Notes on a computed minibinder against LptA

The target is the lipopolysaccharide export system protein LptA from Halioglobus sp., possibly a single domain of it.

Target sequence: MKSLAATLVLSMSFAATLAQALPGDRDKPMRITADKAERDDVNGVTIYRGNVVAIQGTLKLESEKLTIYVIDDQANKIVAEGNPAKMQQRPELDKAMVFARASVITYYRSEERVHLQTDGYVEQDGSVVNGDSIDYFIEKQLTKATSDPNRKDDRVVVVIPPSELKEEKNSGATESE

Starting binder sequence: SLKELIEEARKMVEEIYEEIKEEGERFEVEDFNISPIKAKGGKEEVRVLVVIRNIDTNQRTVYLFRVSPSSSEALSSN

Predicted structure:
């Protein structure tokens, strides 16, 4: 019997599911409203224009234009363009909503990664990151923002709320070539 | 425990450094902060901030993430 305690634990195991497993947004139907839609089944592309709202579970995208690329019969890449395009998503039921905006938001569904390009902004639970290029990795709950050294006014700005700060400042410092 | 979360955070930071090194980048750690925080529901979490500067391009990259019991500890109903 190789199922170990997994089967019995499955009936009882999700005490962790009481901590609310990931919402599973990518497995839920996506509903889109827009003023216009155009579909190209041959190239697997659908384009929505005008007051676009896309909802998939807790994921919400708002934009002027939304392009869905279908790969292997799944919406694999979603590009939202606006001034700004906006996104919100709850990474886990017991976590705060993530709010994001940028001129272009690209959701890479298979990676659960969101890329924000041009005037990017990400906020969760009082922490804010601004930057011209930001990647948010939903499963890792990691925000990675990179500055563009070719723009004089392009800076990564981080705002961290106050908390219980008794920690290991500078303990990981000093990596050099 | 909080100590275990901090240790997991350190391991994740070391993985970031290793990935950067494998790409051949020359970098400097400009800021590093691991801070305990309390999430909703009273759970202890750790917030990690790392700021990396590419020495050759002067480009800066910020890594901001959280380590929580659900991501760092196995939960079991048994």
């Amino acid at each position: 019997m190789k199922s170990l305690a997994a089967t019995l634990v499955l009936s009882m195991s999700f005490a962790a599911t009481l901590a609310q497993a990931l919402p599973g947004d990518r497995d839920k139907p996506m509903r889109i409203t827009a003023d216009k839609a155009e579909r190209d089944d041959v190239n697997g592309v659908t384009i929505y224009r005008g007051n676009v709202v896309a909802i998939q579970g807790t994921l919400k995208l708002e934009s002027e234009k939304l392009t869905i690329y279908v790969i292997d019969d799944q919406a694999n890449k979603i590009v939202a363009e606006g001034n700004p395009a906006k996104m919100q998503q709850r990474p886990e039921l017991d976590k705060a909503m993530v709010f994001a905006r940028a001129s272009v938001i690209t959701y890479y569904r298979s990676e659960e990664r969101v890329h924000l390009q041009t005037d990017g902004y990400v906020e969760q639970d009082g922490s804010v990151v601004n930057g011209d290029s930001i990647d948010y990795f939903i499963e890792k709950q990691l925000t990675k923002a990179t500055s563009d050294p070719n723009r004089k006014d392009d800076r990564v700005v981080v705002v961290i709320p106050p908390s219980e700060l008794k920690e290991e400042k500078n303990s990981g410092a000093t990596e050099s070539e | 425990s909080l100590k275990e979360l901090i240790e997991e955070a350190r391991k994740m930071v070391e993985e970031i450094y290793e990935e950067i090194k494998e790409e051949g980048e020359r970098f400097e750690v400009e800021d590093f902060n691991i801070s305990p925080i309390k999430a909703k529901g009273g759970k202890e979490e750790v917030r990690v901030l790392v700021v990396i500067r590419n020495i050759d391009t002067n480009q800066r990259t910020v890594y901001l993430f959280r380590v929580s019991p659900s991501s760092s500890e196995a939960l079991s109903s048994n």

The structures and the effects on binding described here are computed by a prediction model; none has been measured, so they are best read as reasonable guesses.

Trial 1 puts methionine in place of Arg47 and tryptophan in place of Ser77. Against the target, this form is predicted to perform on a par with the template, which stays as it is. Arg47, on the binder's second strand, rests on the target's Ile160 and its side chain hydrogen-bonds to the backbone of Pro161. Met47 keeps the contact with Ile160 and adds one with Pro161, so greasy contact probably makes up for the lost hydrogen bond. Residue 77, on the second helix, has no steady target contact in either form.

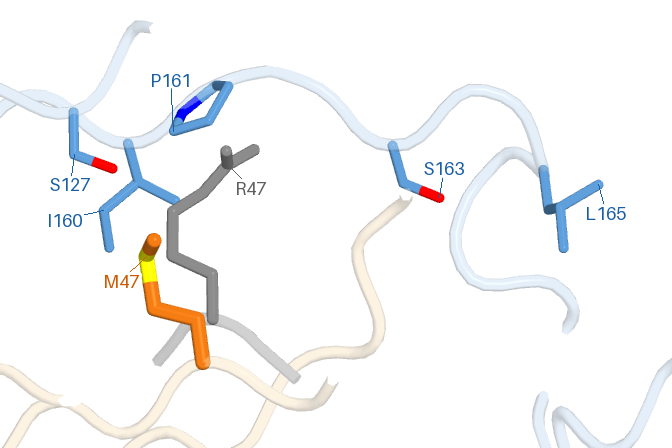
Methionine in place of Arg47, with the old side chain in gray, the new one in orange and the target's Ser127, Ile160, Pro161, Ser163 and Leu165 in blue. Throughout, dashed lines are the polar contacts of just the one model drawn; only those that persist from model to model count as bonds in the text.

Trial 2 puts histidine in place of Lys21 and valine in place of Ser77. Relative to the template, the pair is not predicted to alter the association with the target, and the template is kept. Lys21 lies on the first helix and Ser77 on the second, and neither position makes steady contact with the target before or after. The binder shifts a little, and its Pro36 now rests on the target's Glu167. Changes this far from the contact surface would be expected to matter little.

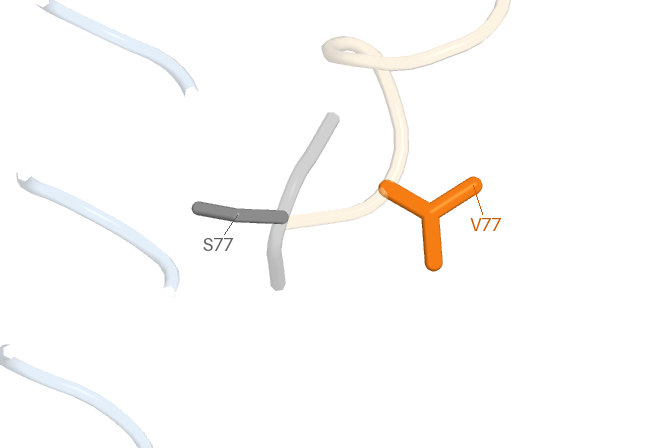
Valine in place of Ser77, with the old binder laid onto the new pose and no target residue close enough to be drawn.

Trial 3 puts serine in place of Arg60 and phenylalanine in place of Leu64, both on the third strand. The variant's affinity for the target is estimated to be lower than that of the template, which stands. In the template, the backbone of Arg60 pairs with the target's Ser147, while Leu64 pairs with the backbone of Thr143 and rests its side chain on Ile160. The model does not settle on a placement for the variant, so its contacts cannot be read, nor can the loss be assigned to either mutation.

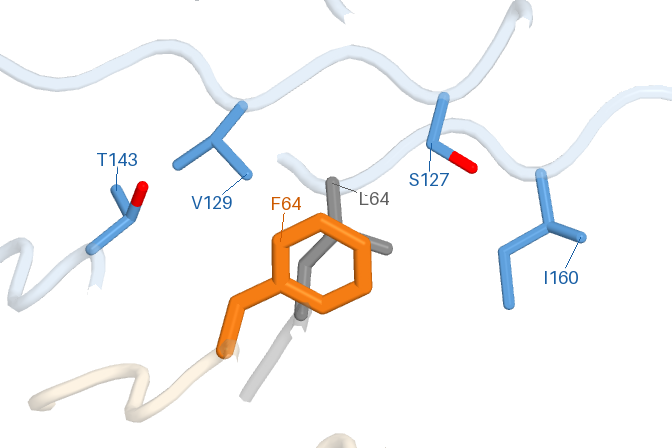
Phenylalanine in place of Leu64, with the target's Ser127, Val129, Thr143 and Ile160.

Trial 4 puts lysine in place of Ile6 and arginine in place of Ser68. In this variant, recognition of the target is predicted to be poorer, and the template is unchanged. Ile6, on the first helix, has no steady target contact; Ser68, in a loop, only grazes the target's Lys95. An arginine there would bring positive charge towards positive charge, a possible reason for the loss. The variant's placement is itself uncertain, and lysine at position 6 may also contribute.

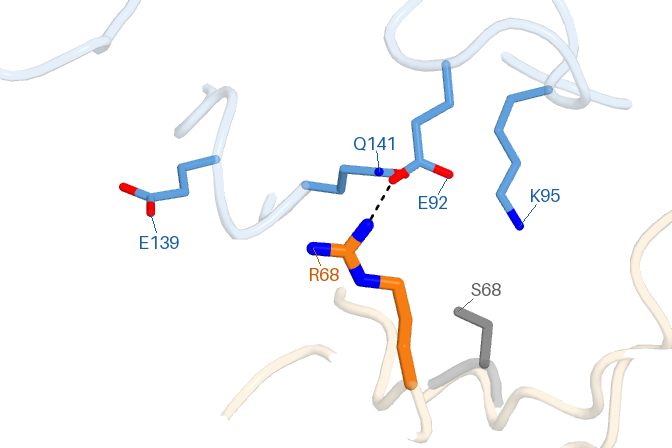
Arginine in place of Ser68, with the target's Glu92, Lys95, Glu139 and Gln141.

Trial 5 puts tyrosine in place of Pro36 and tyrosine in place of Leu64. Under these mutations, binding to the target is predicted to be better, and the double mutant becomes the template. Tyr64 keeps the backbone pairing with the target's Thr143, and its side chain now touches and hydrogen-bonds to Ser127 instead of resting on Ile160. Tyrosine offers both a ring and a polar hydroxyl, which plausibly suits this spot. Residue 36, on the first strand, has only slight contact in either form. The pose also shifts: Met12 reaches the target's Lys140, while the salt bridges from Lys43 to Asp94 and from Glu45 to Lys95 are lost. The gain therefore belongs to the pair.

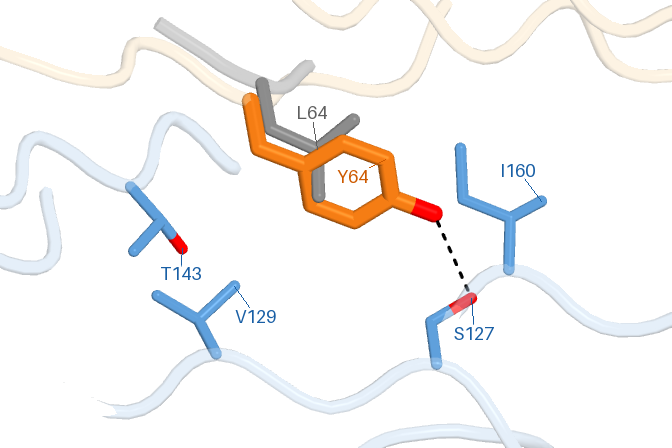
Tyrosine in place of Leu64, with the target's Ser127, Val129, Thr143 and Ile160.

Trial 6 puts valine in place of Tyr17 and isoleucine in place of Ser35. The prediction classes this mutant as affinity-reducing, and the template is retained. Tyr17, on the first helix, and Ser35, on the first strand, make no steady contact with the target. Val17 makes none either, and Ile35 merely brushes the target's Ile160. The pose moves, but the contacts do not explain the loss.

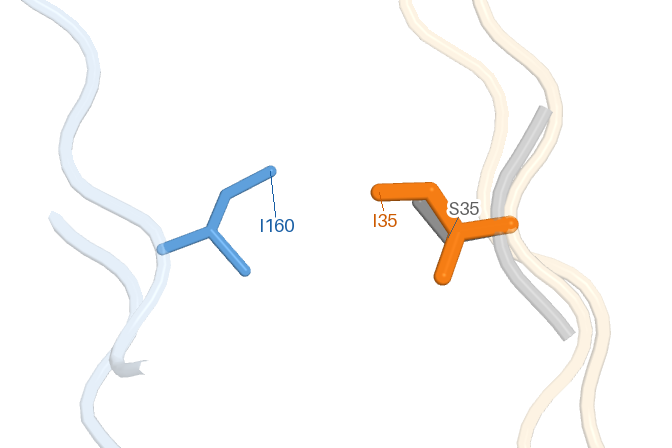
Isoleucine in place of Ser35, with the old binder laid onto the new pose and the target's Ile160.

Trial 7 puts tyrosine in place of Lys40 and alanine in place of Val62. Against the target, this form is predicted to perform better than the template, and it takes over that role. Lys40, on the first strand, has no steady contact; Tyr40 lies against the target's Asp94, Lys95 and Ala96, and its backbone hydrogen-bonds to Asp125. Ala62, on the third strand, gives up contact with Val156 but keeps its backbone pairing with Ala145. The new contacts at Tyr40 are a likely source of the gain, though the two mutations are not separated. Arg47 also gains a hydrogen bond to the backbone of Asp125.

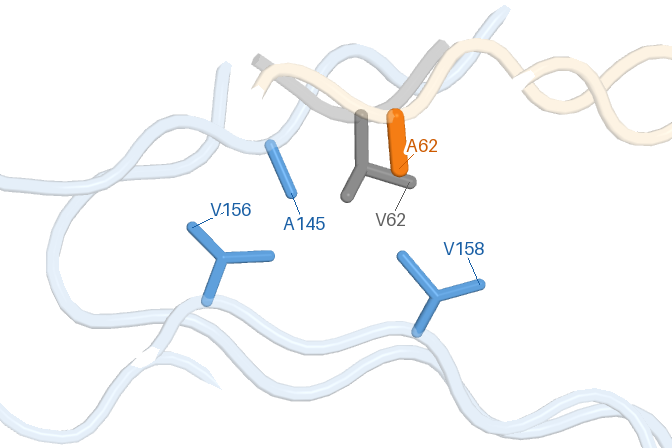
Alanine in place of Val62, with the target's Ala145, Val156 and Val158.

Trial 8 puts tryptophan in place of Met12 and lysine in place of Tyr64. Relative to the template, the pair is predicted to weaken the association with the target by a large margin, and the template stays. Trp12, on the first helix, rests on the target's Lys140. Lys64 keeps the backbone pairing with Thr143 and forms a salt bridge with Glu164, but loses the hydrogen bond to Ser127 and the contacts with Ser127, Val129 and Ile160. Arg47 also turns from Asp125 and Ser127 towards Glu164. One new salt bridge probably does not repay those losses.

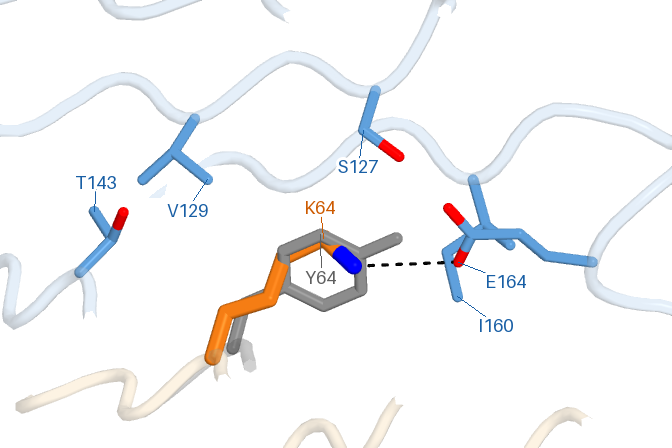
Lysine in place of Tyr64, with the target's Ser127, Val129, Thr143, Ile160 and Glu164.

Trial 9 puts asparagine in place of Tyr40 and tyrosine in place of Phe65. The variant's affinity for the target is estimated to be lower than that of the template, which is kept. Asn40 loses every steady contact that Tyr40 makes with Asp94, Lys95, Ala96 and Asp125; it is smaller and has no ring to lay against them. Tyr65, on the third strand, still touches the target's Leu142 as Phe65 does. The loss at position 40 is the likelier cause, though not an isolated one.

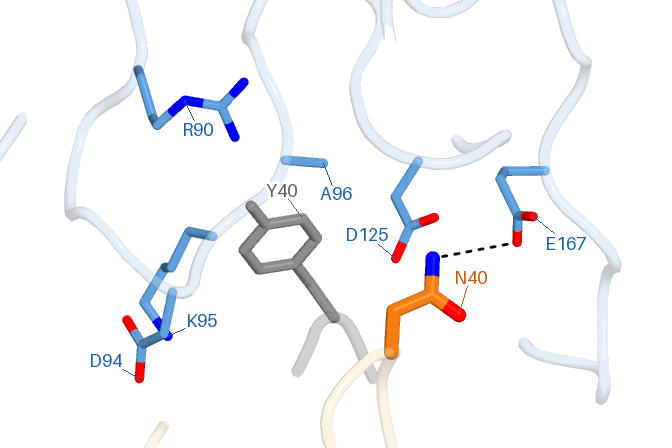
Asparagine in place of Tyr40, with the target's Arg90, Asp94, Lys95, Ala96, Asp125 and Glu167.

Trial 10 puts lysine in place of Gln59 and proline in place of Arg66, at opposite ends of the third strand's contact region. In this variant, recognition of the target is predicted to be intact, about as good as the template's, and the template does not change. Lys59 keeps contact with the target's Pro149 but loses the side-chain hydrogen bond to the backbone of Ser147. Pro66 gives up the hydrogen bonds to Gln124 and touches Gln141 instead. Neither set of hydrogen bonds seems indispensable here.

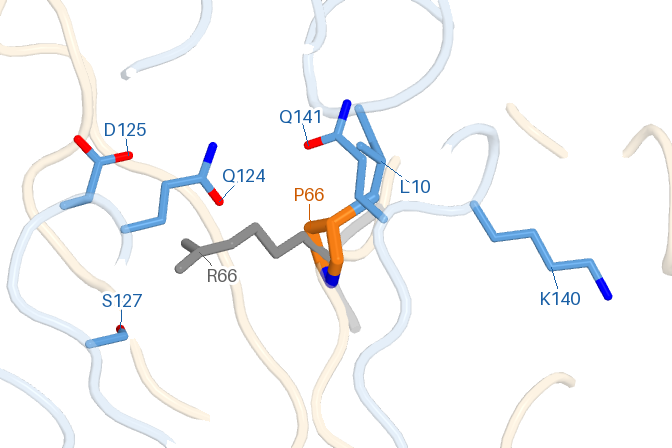
Proline in place of Arg66, with the target's Leu10, Gln124, Asp125, Ser127, Lys140 and Gln141.

Trial 11 puts asparagine in place of Arg47 and glutamine in place of Ala62. Under these mutations, binding to the target is predicted to be far worse, and the template stands. Arg47 now forms a salt bridge with the target's Asp125 and a hydrogen bond to Ser127, a different role from the one it has in the starting design. Asparagine carries no charge to answer Asp125, which may explain part of the loss. The variant's placement is unreliable, and Gln62 may share the blame.

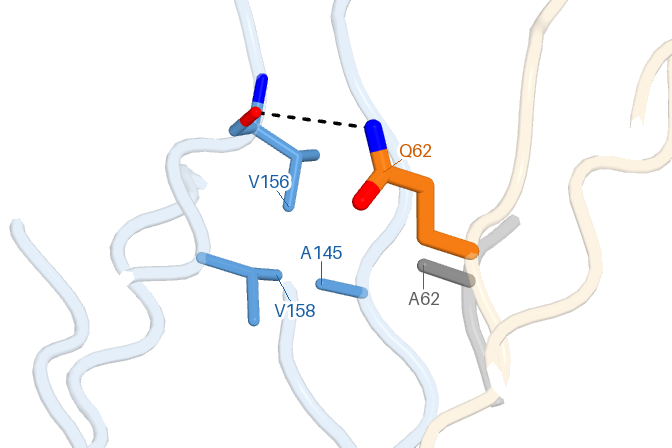
Glutamine in place of Ala62, with the target's Ala145, Val156 and Val158.

Trial 12 puts glutamate in place of Ile20 and glycine in place of Ala39. The prediction classes this mutant as strongly affinity-reducing, and the template is kept. Glu20, on the first helix, gains a salt bridge with the target's Lys144, where Ile20 has no steady contact. Gly39, on the first strand, loses a slight touch on Asp125. The contacts alone do not account for so large a drop; a charge replacing a greasy residue may disturb the binder itself.

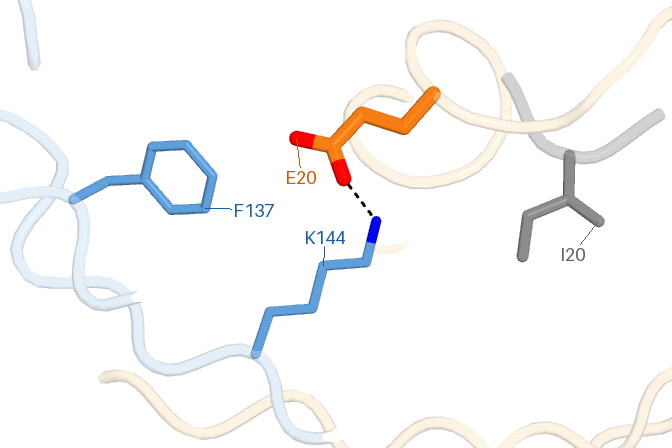
Glutamate in place of Ile20, with the old binder laid onto the new pose and the target's Phe137 and Lys144.

Trial 13 puts leucine in place of Tyr40 and arginine in place of Gln59. Against the target, this form is predicted to perform worse than the template, which remains. Leu40 makes no steady contact, so a greasy side chain without the ring does not replace Tyr40. Arg59 touches the target's Thr146 and Pro149 but loses the hydrogen bond to the backbone of Ser147. The empty place at position 40 is the likelier reason.

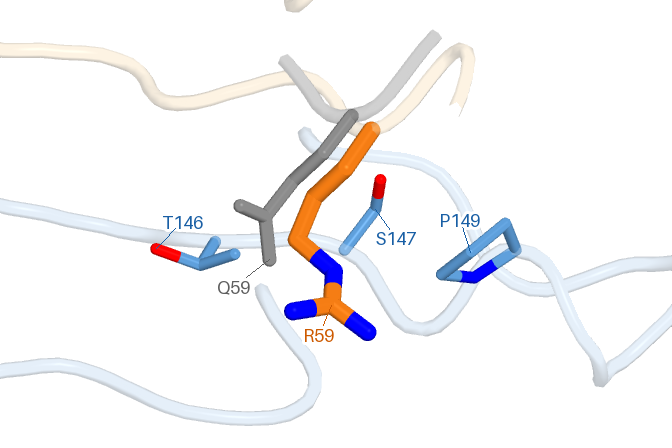
Arginine in place of Gln59, with the target's Thr146, Ser147 and Pro149.

Trial 14 puts valine in place of Ile37 and leucine in place of Ala74. Relative to the template, the pair is predicted to strengthen the association with the target, and it becomes the new template. Residue 37, on the first strand, moves from a slight touch on the target's Ser163 to one on Pro162. Residue 74, on the second helix, has no steady contact in either form. Arg66 gains a backbone pairing with Gln141, but the contacts do not show which mutation helps.

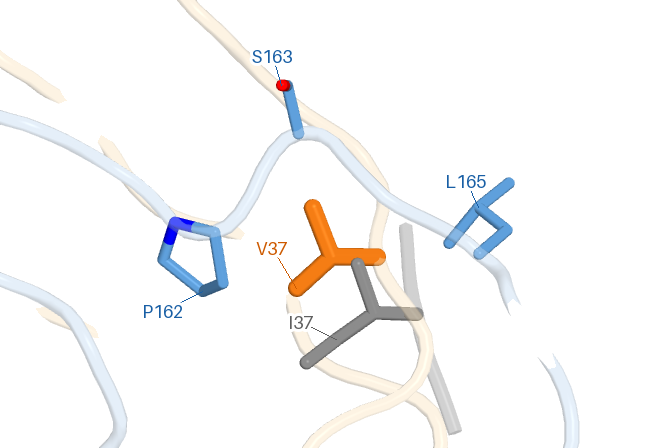
Valine in place of Ile37, with the target's Pro162, Ser163 and Leu165.

Trial 15 puts leucine in place of Ala39 and tyrosine in place of Arg66. The variant's affinity for the target is estimated to be far lower than that of the template, which is retained. Tyr66 hydrogen-bonds to the target's Gln124 but loses the backbone pairing with Gln141. Leu39 loses a slight touch on Asp125, and the neighbouring Tyr40 loses its contacts with Arg90, Asp94 and Lys95. That last loss probably matters, whichever mutation causes it.

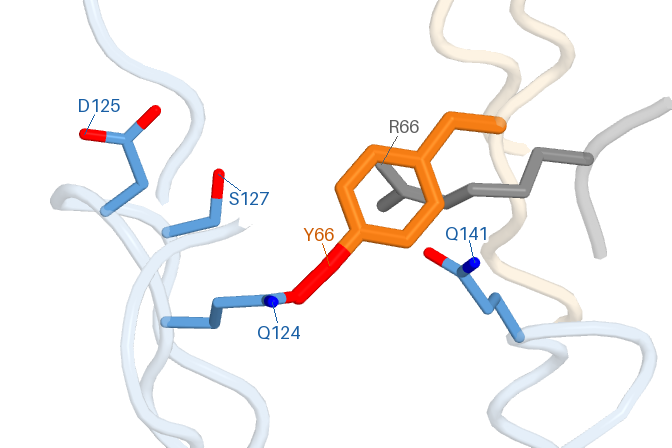
Tyrosine in place of Arg66, with the target's Gln124, Asp125, Ser127 and Gln141.

Trial 16 puts phenylalanine in place of Ala62 and asparagine in place of Ser71. In this variant, recognition of the target is predicted to be intact, level with the template's, and the template does not change. Phe62 keeps the backbone pairing with Ala145 and adds contact with Val156. Asn71, on the second helix, loses the hydrogen bond that Ser71 makes to Asp94. Greasy contact gained and polar contact lost may roughly cancel.

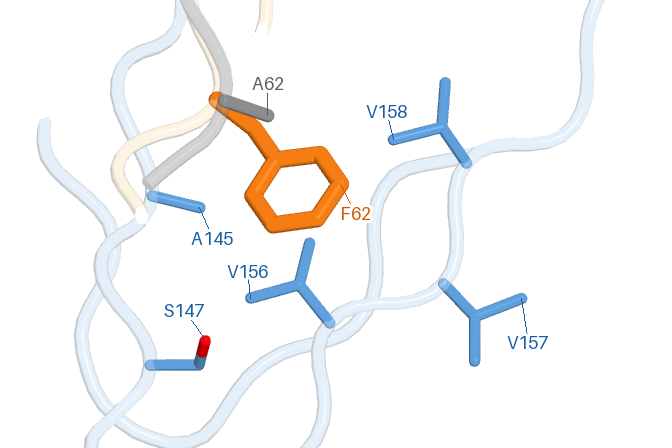
Phenylalanine in place of Ala62, with the target's Ala145, Ser147, Val156, Val157 and Val158.

Trial 17 puts alanine in place of Glu23 and lysine in place of Tyr63. Under these mutations, binding to the target is predicted to be far worse, and the template stands. Tyr63, on the third strand, lies against the target's Leu142 and Lys144. Lysine there gives up the ring and sets a positive charge near Lys144, a plausible cause. Glu23, on the first helix, only skims Lys144. The variant's placement is uncertain, so the contacts cannot settle the matter.

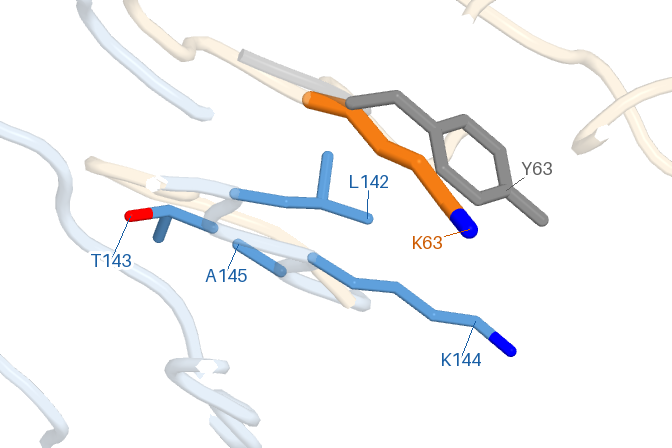
Lysine in place of Tyr63, with the variant laid onto the earlier design's pose and the target's Leu142, Thr143, Lys144 and Ala145.

The best design overall is therefore the one from trial 14, carrying Tyr36, Val37, Tyr40, Ala62, Tyr64 and Leu74. It is predicted to bind far better than the starting design.

Best binder sequence: SLKELIEEARKMVEEIYEEIKEEGERFEVEDFNISYVKAYGGKEEVRVLVVIRNIDTNQRTAYYFRVSPSSSELLSSN

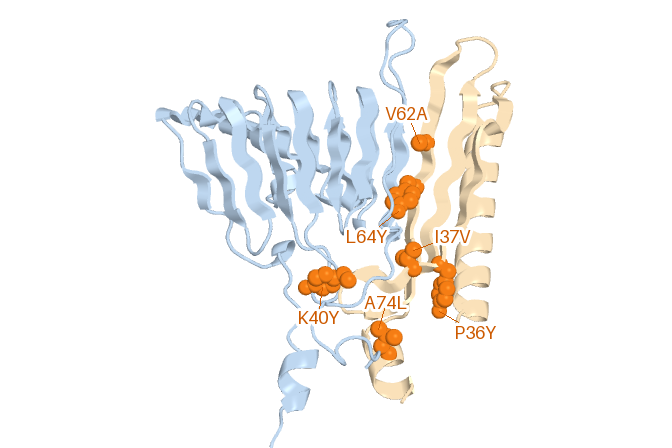
The whole complex of the best design, with the target in pale blue, the binder in pale orange and the side chains that differ from the start as orange spheres.

What the predictions favor is a binder whose third strand, residues 59 to 66, lines up along the target's residues 141 to 147 through backbone pairing. Along that strand, aromatic side chains do much of the work: Tyr63 and Phe65 against Leu142, and Tyr64 against Ser127. Lysine at 63 or 64 comes with large predicted losses, though always alongside another mutation.

Position 40 calls for tyrosine, which covers Asp94, Lys95 and Ala96; asparagine and leucine both lose those contacts, and both trials come out worse. Position 47 suits arginine once it faces Asp125 and Ser127. Methionine is tolerated there only in the starting pose, where arginine has a different role.

Other positions are more forgiving. Position 62 accepts alanine or phenylalanine, while glutamine appears only in a poor double mutant. Lysine at 59 and proline at 66 together cost little, so the side-chain hydrogen bonds there look helpful rather than essential. Position 39 is best left as alanine, since glycine and leucine each appear in a much weaker pair.

It is also wise to avoid adding positive charge near the target's Lys95 and Lys144, and to be wary of changing residues that never touch the target: the trials with Tyr17 and Ile20 replaced both come out worse. Nor is a new salt bridge proof of a gain, as glutamate at 20 and lysine at 64 both show.